# Mutating a nanobody against a bacterial DUF1232 protein

The target is a bacterial DUF1232 domain-containing protein: MTEQLELHPSGLSRSQFARLEEYMRAADSLALDELLNLTEGHLERASRIYQANRLNNVRLAAAIRDSIIAAASEWENLSMVARHWLAAAILYFAQADDQEPDFSSPIGFEDDAEVLNSCLRFAQLDELCLNPEDYDDV

The starting nanobody, numbered sequentially along its chain: EVQLVESGGGLVQTGDSLRLSCAASGSISDLDIMAWFRQAPGKQRELVARVFSSGKISYADFAKVRFTISRDTAKQTVYLQMSSLRPEDTAVYYCAVFYDKQDYWGQGTQVTVSS

Co-folded model of the target and the binder:
Amino acid sequence: MTEQLELHPSGLSRSQFARLEEYMRAADSLALDELLNLTEGHLERASRIYQANRLNNVRLAAAIRDSIIAAASEWENLSMVARHWLAAAILYFAQADDQEPDFSSPIGFEDDAEVLNSCLRFAQLDELCLNPEDYDDV
Amino acid sequence: EVQLVESGGGLVQTGDSLRLSCAASGSISDLDIMAWFRQAPGKQRELVARVFSSGKISYADFAKVRFTISRDTAKQTVYLQMSSLRPEDTAVYYCAVFYDKQDYWGQGTQVTVSS
């Protein structure tokens, strides 16, 4: 026996993984360009709200967007399973409206970064993973 | 809903140590992120330390050497051990948690460090 294959991302809490699974189903109906549009819209909203109240971690949100764009440039080289989980992680970050708590919380985007990192590691894109502490001093 | 109760603050002298506690209550069994923030008079609230669901820990620069965050997941409790306290550490210290896309905050506990 050589090793046991991983079938899903690891290192997430129960609530994080449960939401990621729900987003995986929702992401099945979305093309990559739609996911990228949602990502940019979410960042634009976070930036606008940050200018008003300075509570969210907009620097981390921008870094998340950049990692998503970089992962998208590798999309056709990823396994189908890795694409599924990454699409779910993108929705986990970007599926939001004006009432999204990430916009008013200093730790909300750290949650999103952890979820994205788990899916990036699953996709063997470890170099795109984020260290949220790099974005703390804003 | 999660409710947070901080304790352990007080008046101390420069060089002293304090241990802050934050007990989470309610129906939650897992927390995604647990953190300590502080706010000095006239300043914005700032991160002190946090621990992720994975157990990974990070600190603000001013806290890296002197403060230690830890958690007891069975008790849903977060601790902040503060050492070598200085007058500039005087602030209200807030416990915060993030769970299921929501943040929750305690009422804060005052730490005052006299010279």

Every structure and outcome here comes from computer prediction, not laboratory measurement.

## Mutant 1: K101R

What happens when Lys101, in the nanobody's CDR3, becomes arginine?

Result: The mutation is predicted to weaken binding greatly. Lys101 rests against target Arg19 and Tyr92, hydrogen-bonds to the Tyr92 backbone, and forms salt bridges with target Glu100, Asp102 and Asp112. Arginine keeps the charge, yet the mutant cannot be placed reliably. Its larger head may fit poorly in this setting.

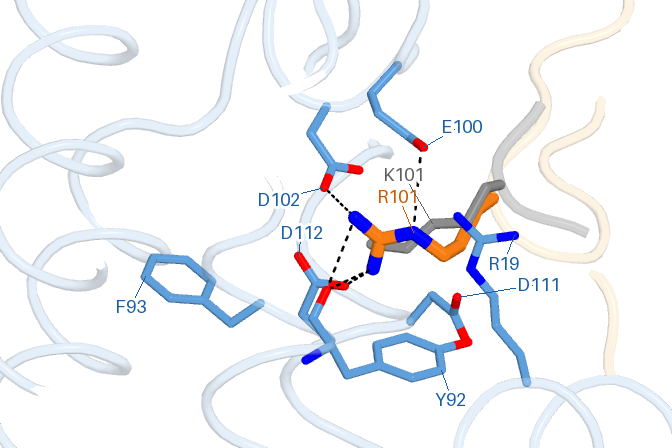
K101R near target Arg19, Tyr92, Glu100, Asp102 and Asp112, with the old side chain gray, the new one orange and target residues blue. The close-ups each come from a single predicted structure, whose polar contacts are dashed; the text goes by what most predictions agree on, which may be fewer bonds.

## Mutant 2: R50H and F52W

How does CDR2 respond to histidine at 50 and tryptophan at 52?

Result: The calculation strongly disfavors the pair. In the baseline, Arg50 forms salt bridges with target Glu110 and Asp136, while Phe52 lies against target Glu110, Glu114 and Pro132. No dependable complex emerges for the mutant. Lost charge, added bulk or both could be responsible.

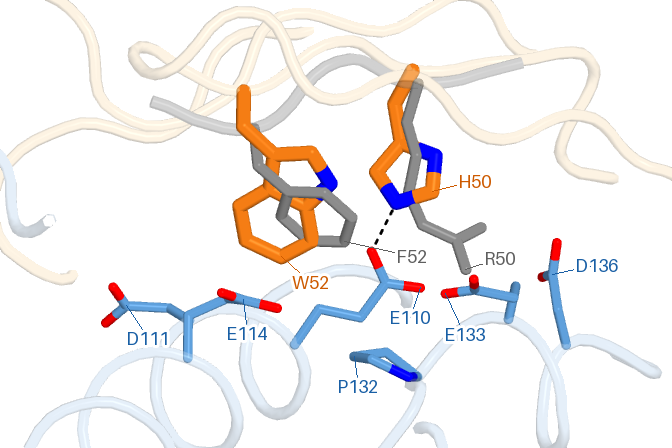
R50H and F52W beside target Glu110, Glu114, Pro132 and Asp136.

## Mutant 3: F98L

What if Phe98 in CDR3 shrinks to leucine?

Result: Predicted binding hardly changes, and the baseline stays. Leucine keeps the ring's contacts with target Ile107 and Asp111 but loses Gly108. Elsewhere, nanobody Ser54 gains a backbone hydrogen bond to target Glu114. The aromatic ring appears dispensable.

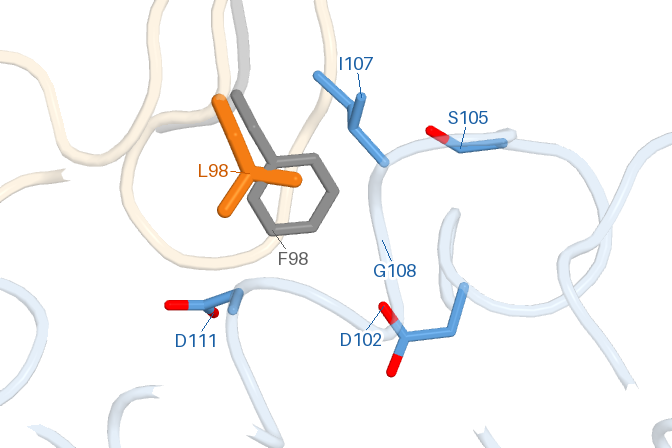
F98L next to target Ile107, Gly108 and Asp111.

## Mutant 4: D100T

How does threonine fare in place of CDR3's Asp100?

Result: Binding is predicted to be much weaker. Asp100 touches target Ser15 and forms a salt bridge with target Arg19. Threonine is neutral and branches near the backbone. Either property might matter, but the mutant's placement is too uncertain to tell.

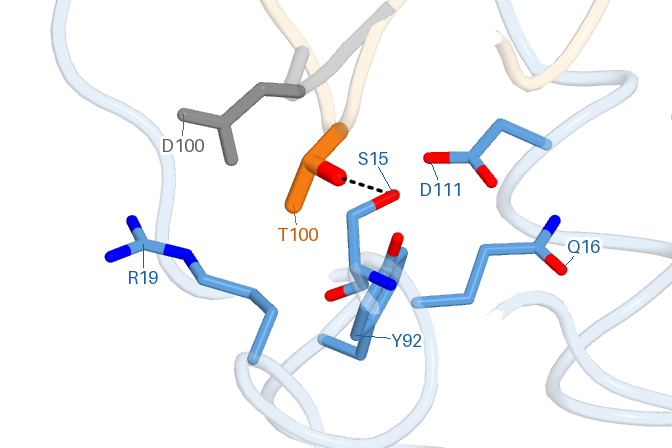
D100T with target Ser15 and Arg19.

## Mutant 5: D103Y

What does replacing Asp103 with tyrosine do in CDR3?

Result: This mutant is heavily disfavored by the calculation. Asp103 sits against target Ser105 and hydrogen-bonds to it. With tyrosine, no convincing bound arrangement appears, perhaps because a large ring cannot reproduce that short polar contact.

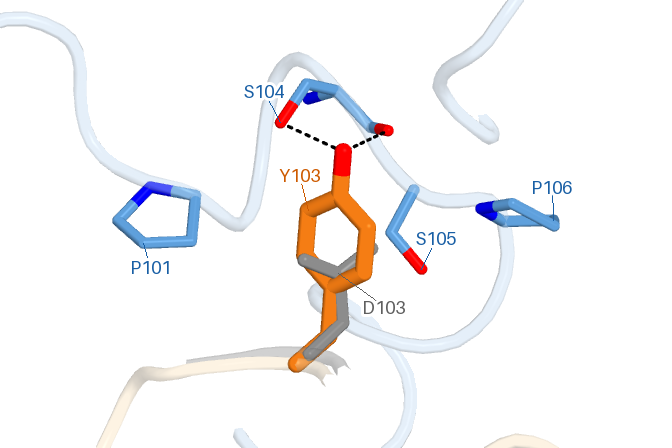
D103Y near target Ser105 and Pro106.

## Mutant 6: F98R

What if Phe98 in CDR3 becomes arginine?

Result: The mutation is predicted to strengthen binding greatly and enters the baseline. Arg98 preserves phenylalanine's contacts with target Ile107, Gly108 and Asp111 and adds salt bridges to target Asp102 and Asp111. Nearby, nanobody Asp103 shifts its packing from target Ser105 to Ile107.

Since leucine makes little difference here, charge is the likely source of the gain. Arginine's long stem can pack like a hydrophobic residue while its positive tip reaches neighboring acids.

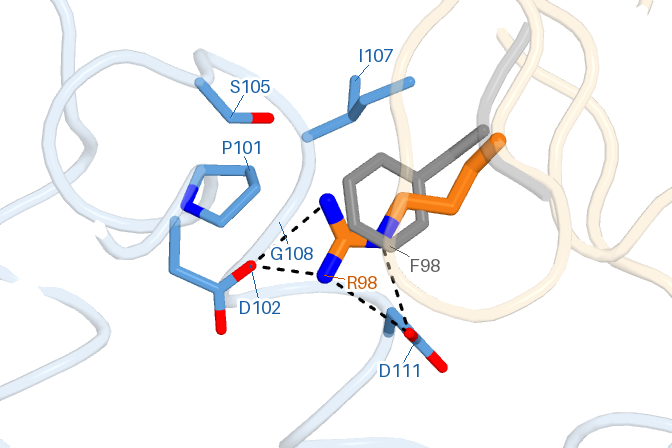
F98R among target Asp102, Ile107, Gly108 and Asp111.

## Mutant 7: S53A

What comes of trimming CDR2's Ser53 to alanine?

Result: The calculation favors it, and Ala53 joins Arg98 in the baseline. Serine touches target Ser13 and hydrogen-bonds to target Gln16, whereas alanine keeps only the Ser13 contact. The contacts alone do not explain the gain, though a partly buried hydroxyl can cost more in lost hydration than its bond repays.

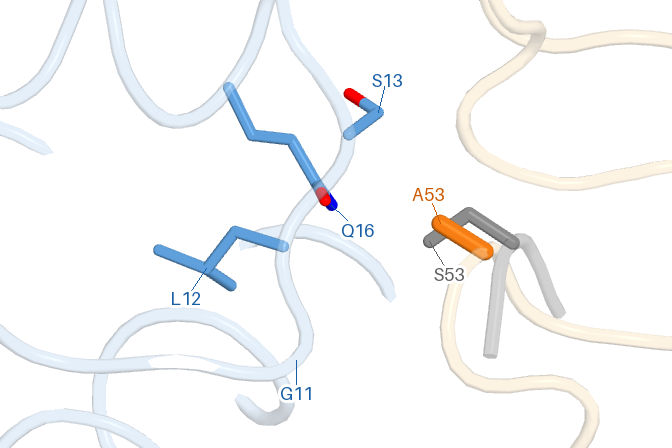
S53A beside target Ser13 and Gln16.

## Mutant 8: D100S

How does serine do at CDR3's position 100?

Result: Predicted binding is about the same, so Asp100 stays. Its salt bridge to target Arg19 gives way to a backbone hydrogen bond with target Ser15. Charge here therefore seems optional in this baseline. Threonine's earlier penalty may reflect its branching, or a design that lacked Arg98 and Ala53.

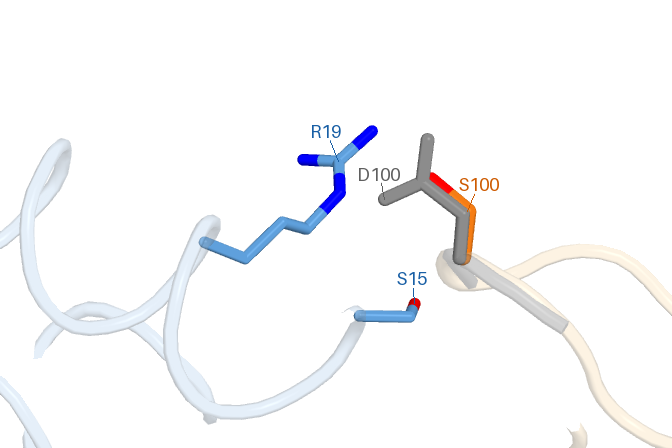
D100S with target Ser15 and Arg19.

## Mutant 9: D100E

And if the same Asp100 lengthens to glutamate?

Result: The calculation has no real preference, and the baseline stands. Although still acidic, glutamate also trades the bridge to target Arg19 for a backbone hydrogen bond with target Ser15. This again suggests that the bridge is replaceable.

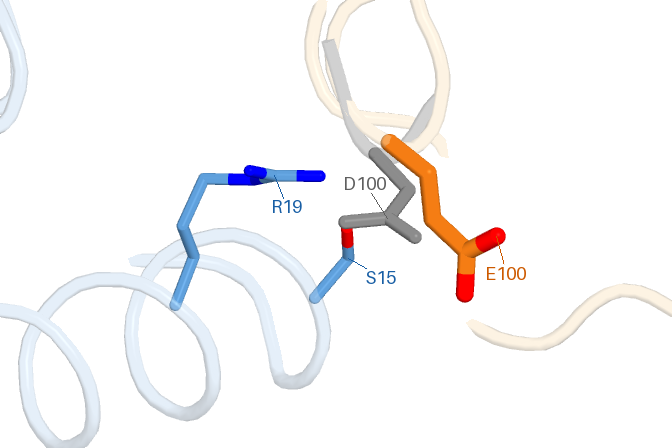
D100E near target Ser15 and Arg19.

## Mutant 10: I33R and D103T

What happens with arginine at 33 in CDR1 and threonine at 103 in CDR3?

Result: Together they are predicted to weaken binding sharply. Ile33 nestles against target Ile107, Glu110 and Asp111, while Asp103 hydrogen-bonds to target Ser105 and touches Ile107. The mutant has no trustworthy placement. Arginine may crowd its site despite the nearby acids, or threonine may lose the hydrogen bond, but the effects cannot be separated.

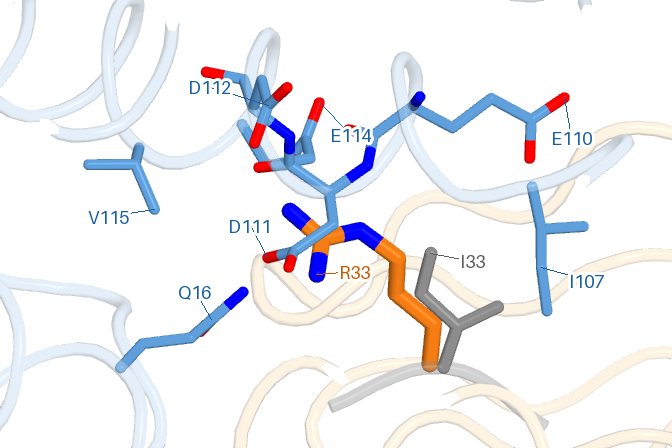
I33R, laid onto the earlier design's pose, near target Ile107, Glu110 and Asp111.

## Mutant 11: D32E

What does extending CDR1's Asp32 to glutamate do?

Result: It is disfavored by the calculation. Asp32 hydrogen-bonds to target Ser13 and Ser15 and leans on Gln16. Glutamate keeps the Ser15 and Gln16 contacts but loses the Ser13 bond. Target Ser13 also exchanges its contact with nanobody Ala53 for one with Asp30. With charge unchanged, the shorter reach seems to suit this spot.

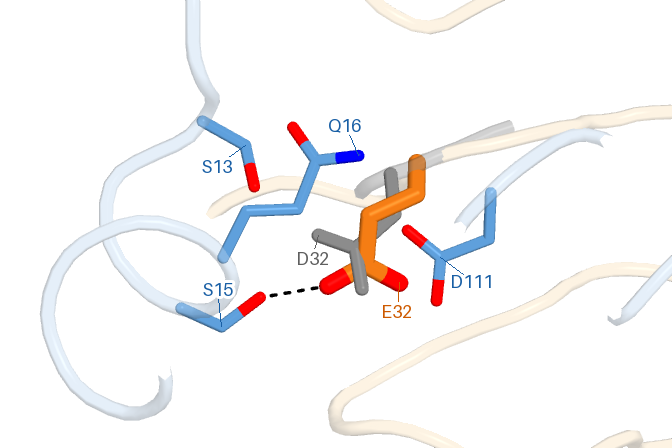
D32E among target Ser13, Ser15, Gln16 and Asp111.

## Mutant 12: L31F and K101R

How does phenylalanine at 31 in CDR1 combine with arginine at 101 in CDR3?

Result: The pair is predicted to strengthen binding, and both mutations are carried forward. Residue 31 only grazes target Ser13, before and after. Arg101 retains lysine's contacts with target Arg19, Tyr92, Asp102 and Asp112, and adds salt bridges to target Glu100 and Asp111. Nanobody Asp100 gains contact with target Ser15, while Arg98 loses target Ile107.

The new bridges offer a plausible explanation, yet K101R alone is strongly disfavored in the starting design. Its effect apparently depends on Phe31, Ala53 or Arg98, and neither mutation in this pair can take sole credit.

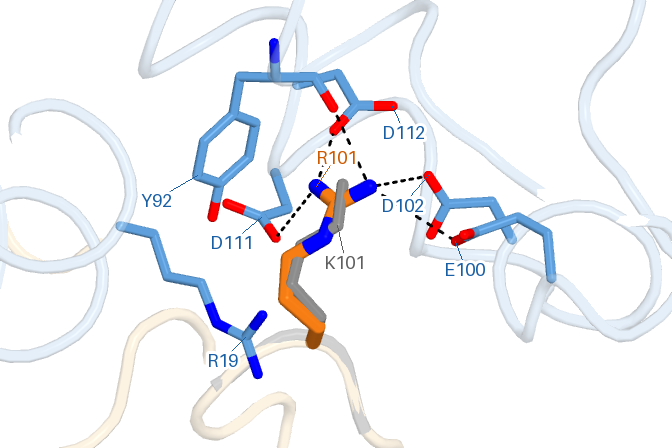
K101R among target Arg19, Tyr92, Glu100, Asp102, Asp111 and Asp112.

## Mutant 13: Q102R

What about arginine in place of CDR3's Gln102?

Result: Predicted binding is essentially unchanged, and Gln102 remains. Glutamine just brushes target Pro101, and arginine finds no lasting partner. Extra positive charge seems to offer little without an acid to pair with.

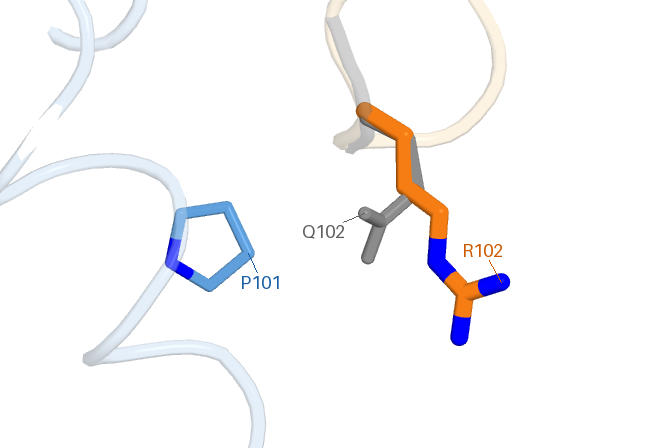
Q102R near target Pro101.

## Mutant 14: Y59Q

What if Tyr59 in CDR2 becomes glutamine?

Result: The calculation rates it level with the baseline, which stays. Tyrosine skims target Glu133 and Asp136, while glutamine makes no consistent contact. Nanobody Asp100 also loses touch with target Ser15. These contacts appear to contribute little.

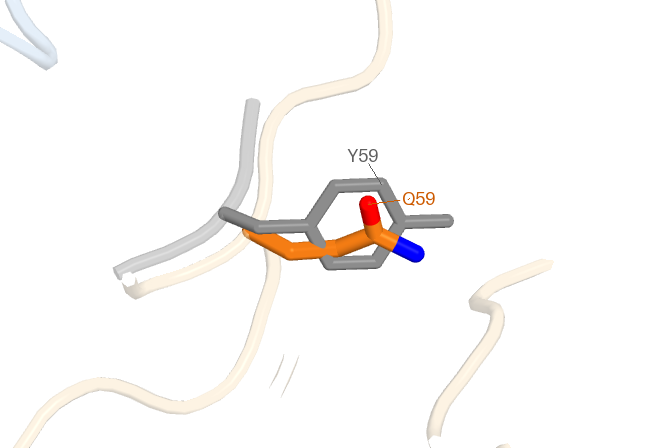
Y59Q, with no target residue close enough to be drawn.

## Mutant 15: S54N

How does asparagine compare with CDR2's Ser54?

Result: Little changes in predicted binding, so serine is kept. Both residues rest against target Gly11, but the mutant loses the hydrogen bond between the two backbones. That bond does not seem essential.

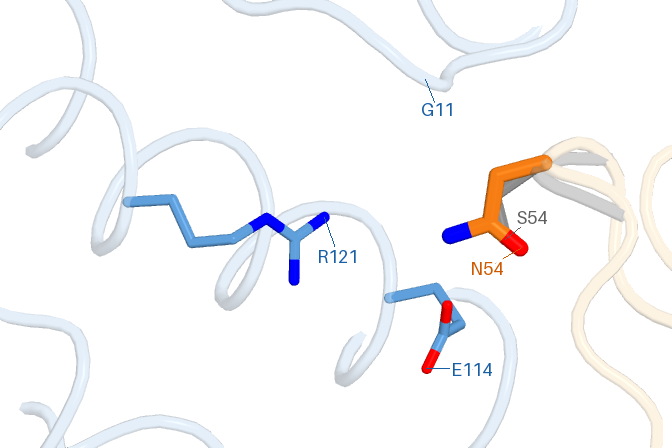
S54N with target Gly11, Glu114 and Arg121.

## Mutant 16: F52Y and Y99Q

What follows from tyrosine at 52 in CDR2 and glutamine at 99 in CDR3?

Result: The pair is neither favored nor disfavored by the calculation, and is not adopted. Tyr52 still lies against target Glu110 and Glu114, adding a hydrogen bond to Glu110 but losing Pro132. Position 99 gives up a faint contact with target Ser15. Nanobody Leu47 and Arg98 gain contact with target Ile107, and Asp100 gains a backbone hydrogen bond to target Ser15. The gains and losses may offset each other.

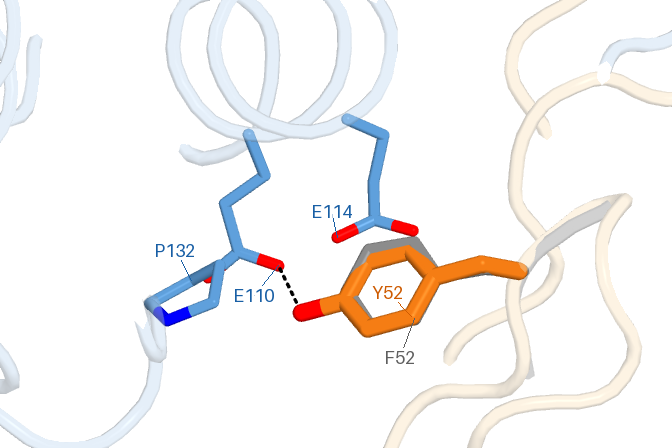
F52Y beside target Glu110, Glu114 and Pro132.

## Mutant 17: I33T

What happens when CDR1's Ile33 becomes threonine?

Result: The mutation is predicted to weaken binding, so Ile33 stays. Isoleucine fits against target Ile107, Glu110 and Asp111, and the smaller, more polar threonine holds none of those contacts. Hydrophobic bulk seems useful even beside acids, whose side chains also offer carbon surfaces.

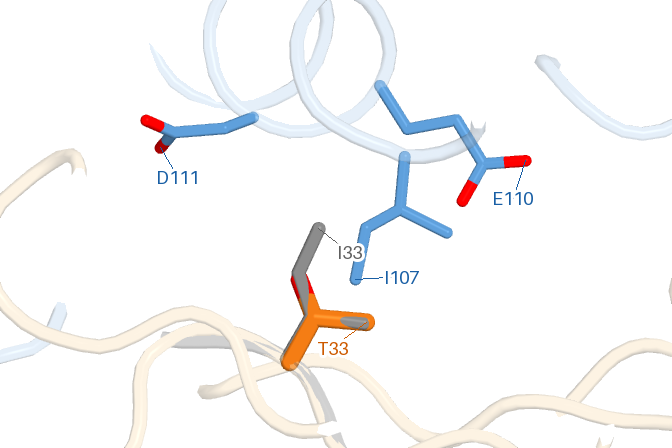
I33T next to target Ile107, Glu110 and Asp111.

## The final design: L31F, S53A, F98R and K101R

The overall best is mutant 12: EVQLVESGGGLVQTGDSLRLSCAASGSISDFDIMAWFRQAPGKQRELVARVFASGKISYADFAKVRFTISRDTAKQTVYLQMSSLRPEDTAVYYCAVRYDRQDYWGQGTQVTVSS

It is predicted to bind far more strongly than the starting nanobody, and its interface is modelled with confidence.

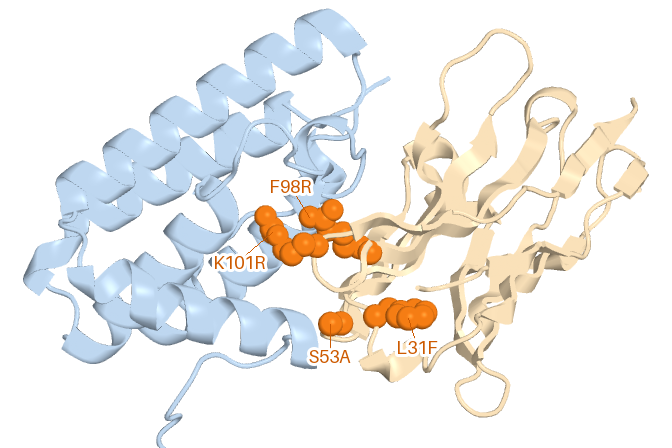
The final complex, with the target pale blue, the nanobody pale orange and the side chains of L31F, S53A, F98R and K101R as orange spheres.

## What this target wants from a binder

Above all, the predictions favor long, positive CDR3 side chains reaching the target's acidic cluster of Glu100, Asp102, Asp111 and Asp112. Nanobody Arg98 has the clearest support, while Arg101 is favored only alongside the other retained mutations.

In CDR1, they favor a short hydrogen-bonding residue, Asp32, facing target Ser13 and Ser15, and hydrophobic Ile33 against target Ile107. In CDR2, alanine is preferred to serine at 53. The best design also keeps Arg50 and aromatic Phe52 by target Glu110, and Asp103 bonded to target Ser105. Framework residues Phe37 and Trp105 cover target Pro106, though neither is tested.

The calculations argue against lengthening nanobody Asp32, putting threonine at 33 or tyrosine at 103, and the pairs R50H with F52W and I33R with D103T. Position 100 accepts serine or glutamate once Arg98 and Ala53 are present, but threonine is strongly disfavored in the starting design. Changes at the fringe, such as positions 59 and 102, barely move predicted binding.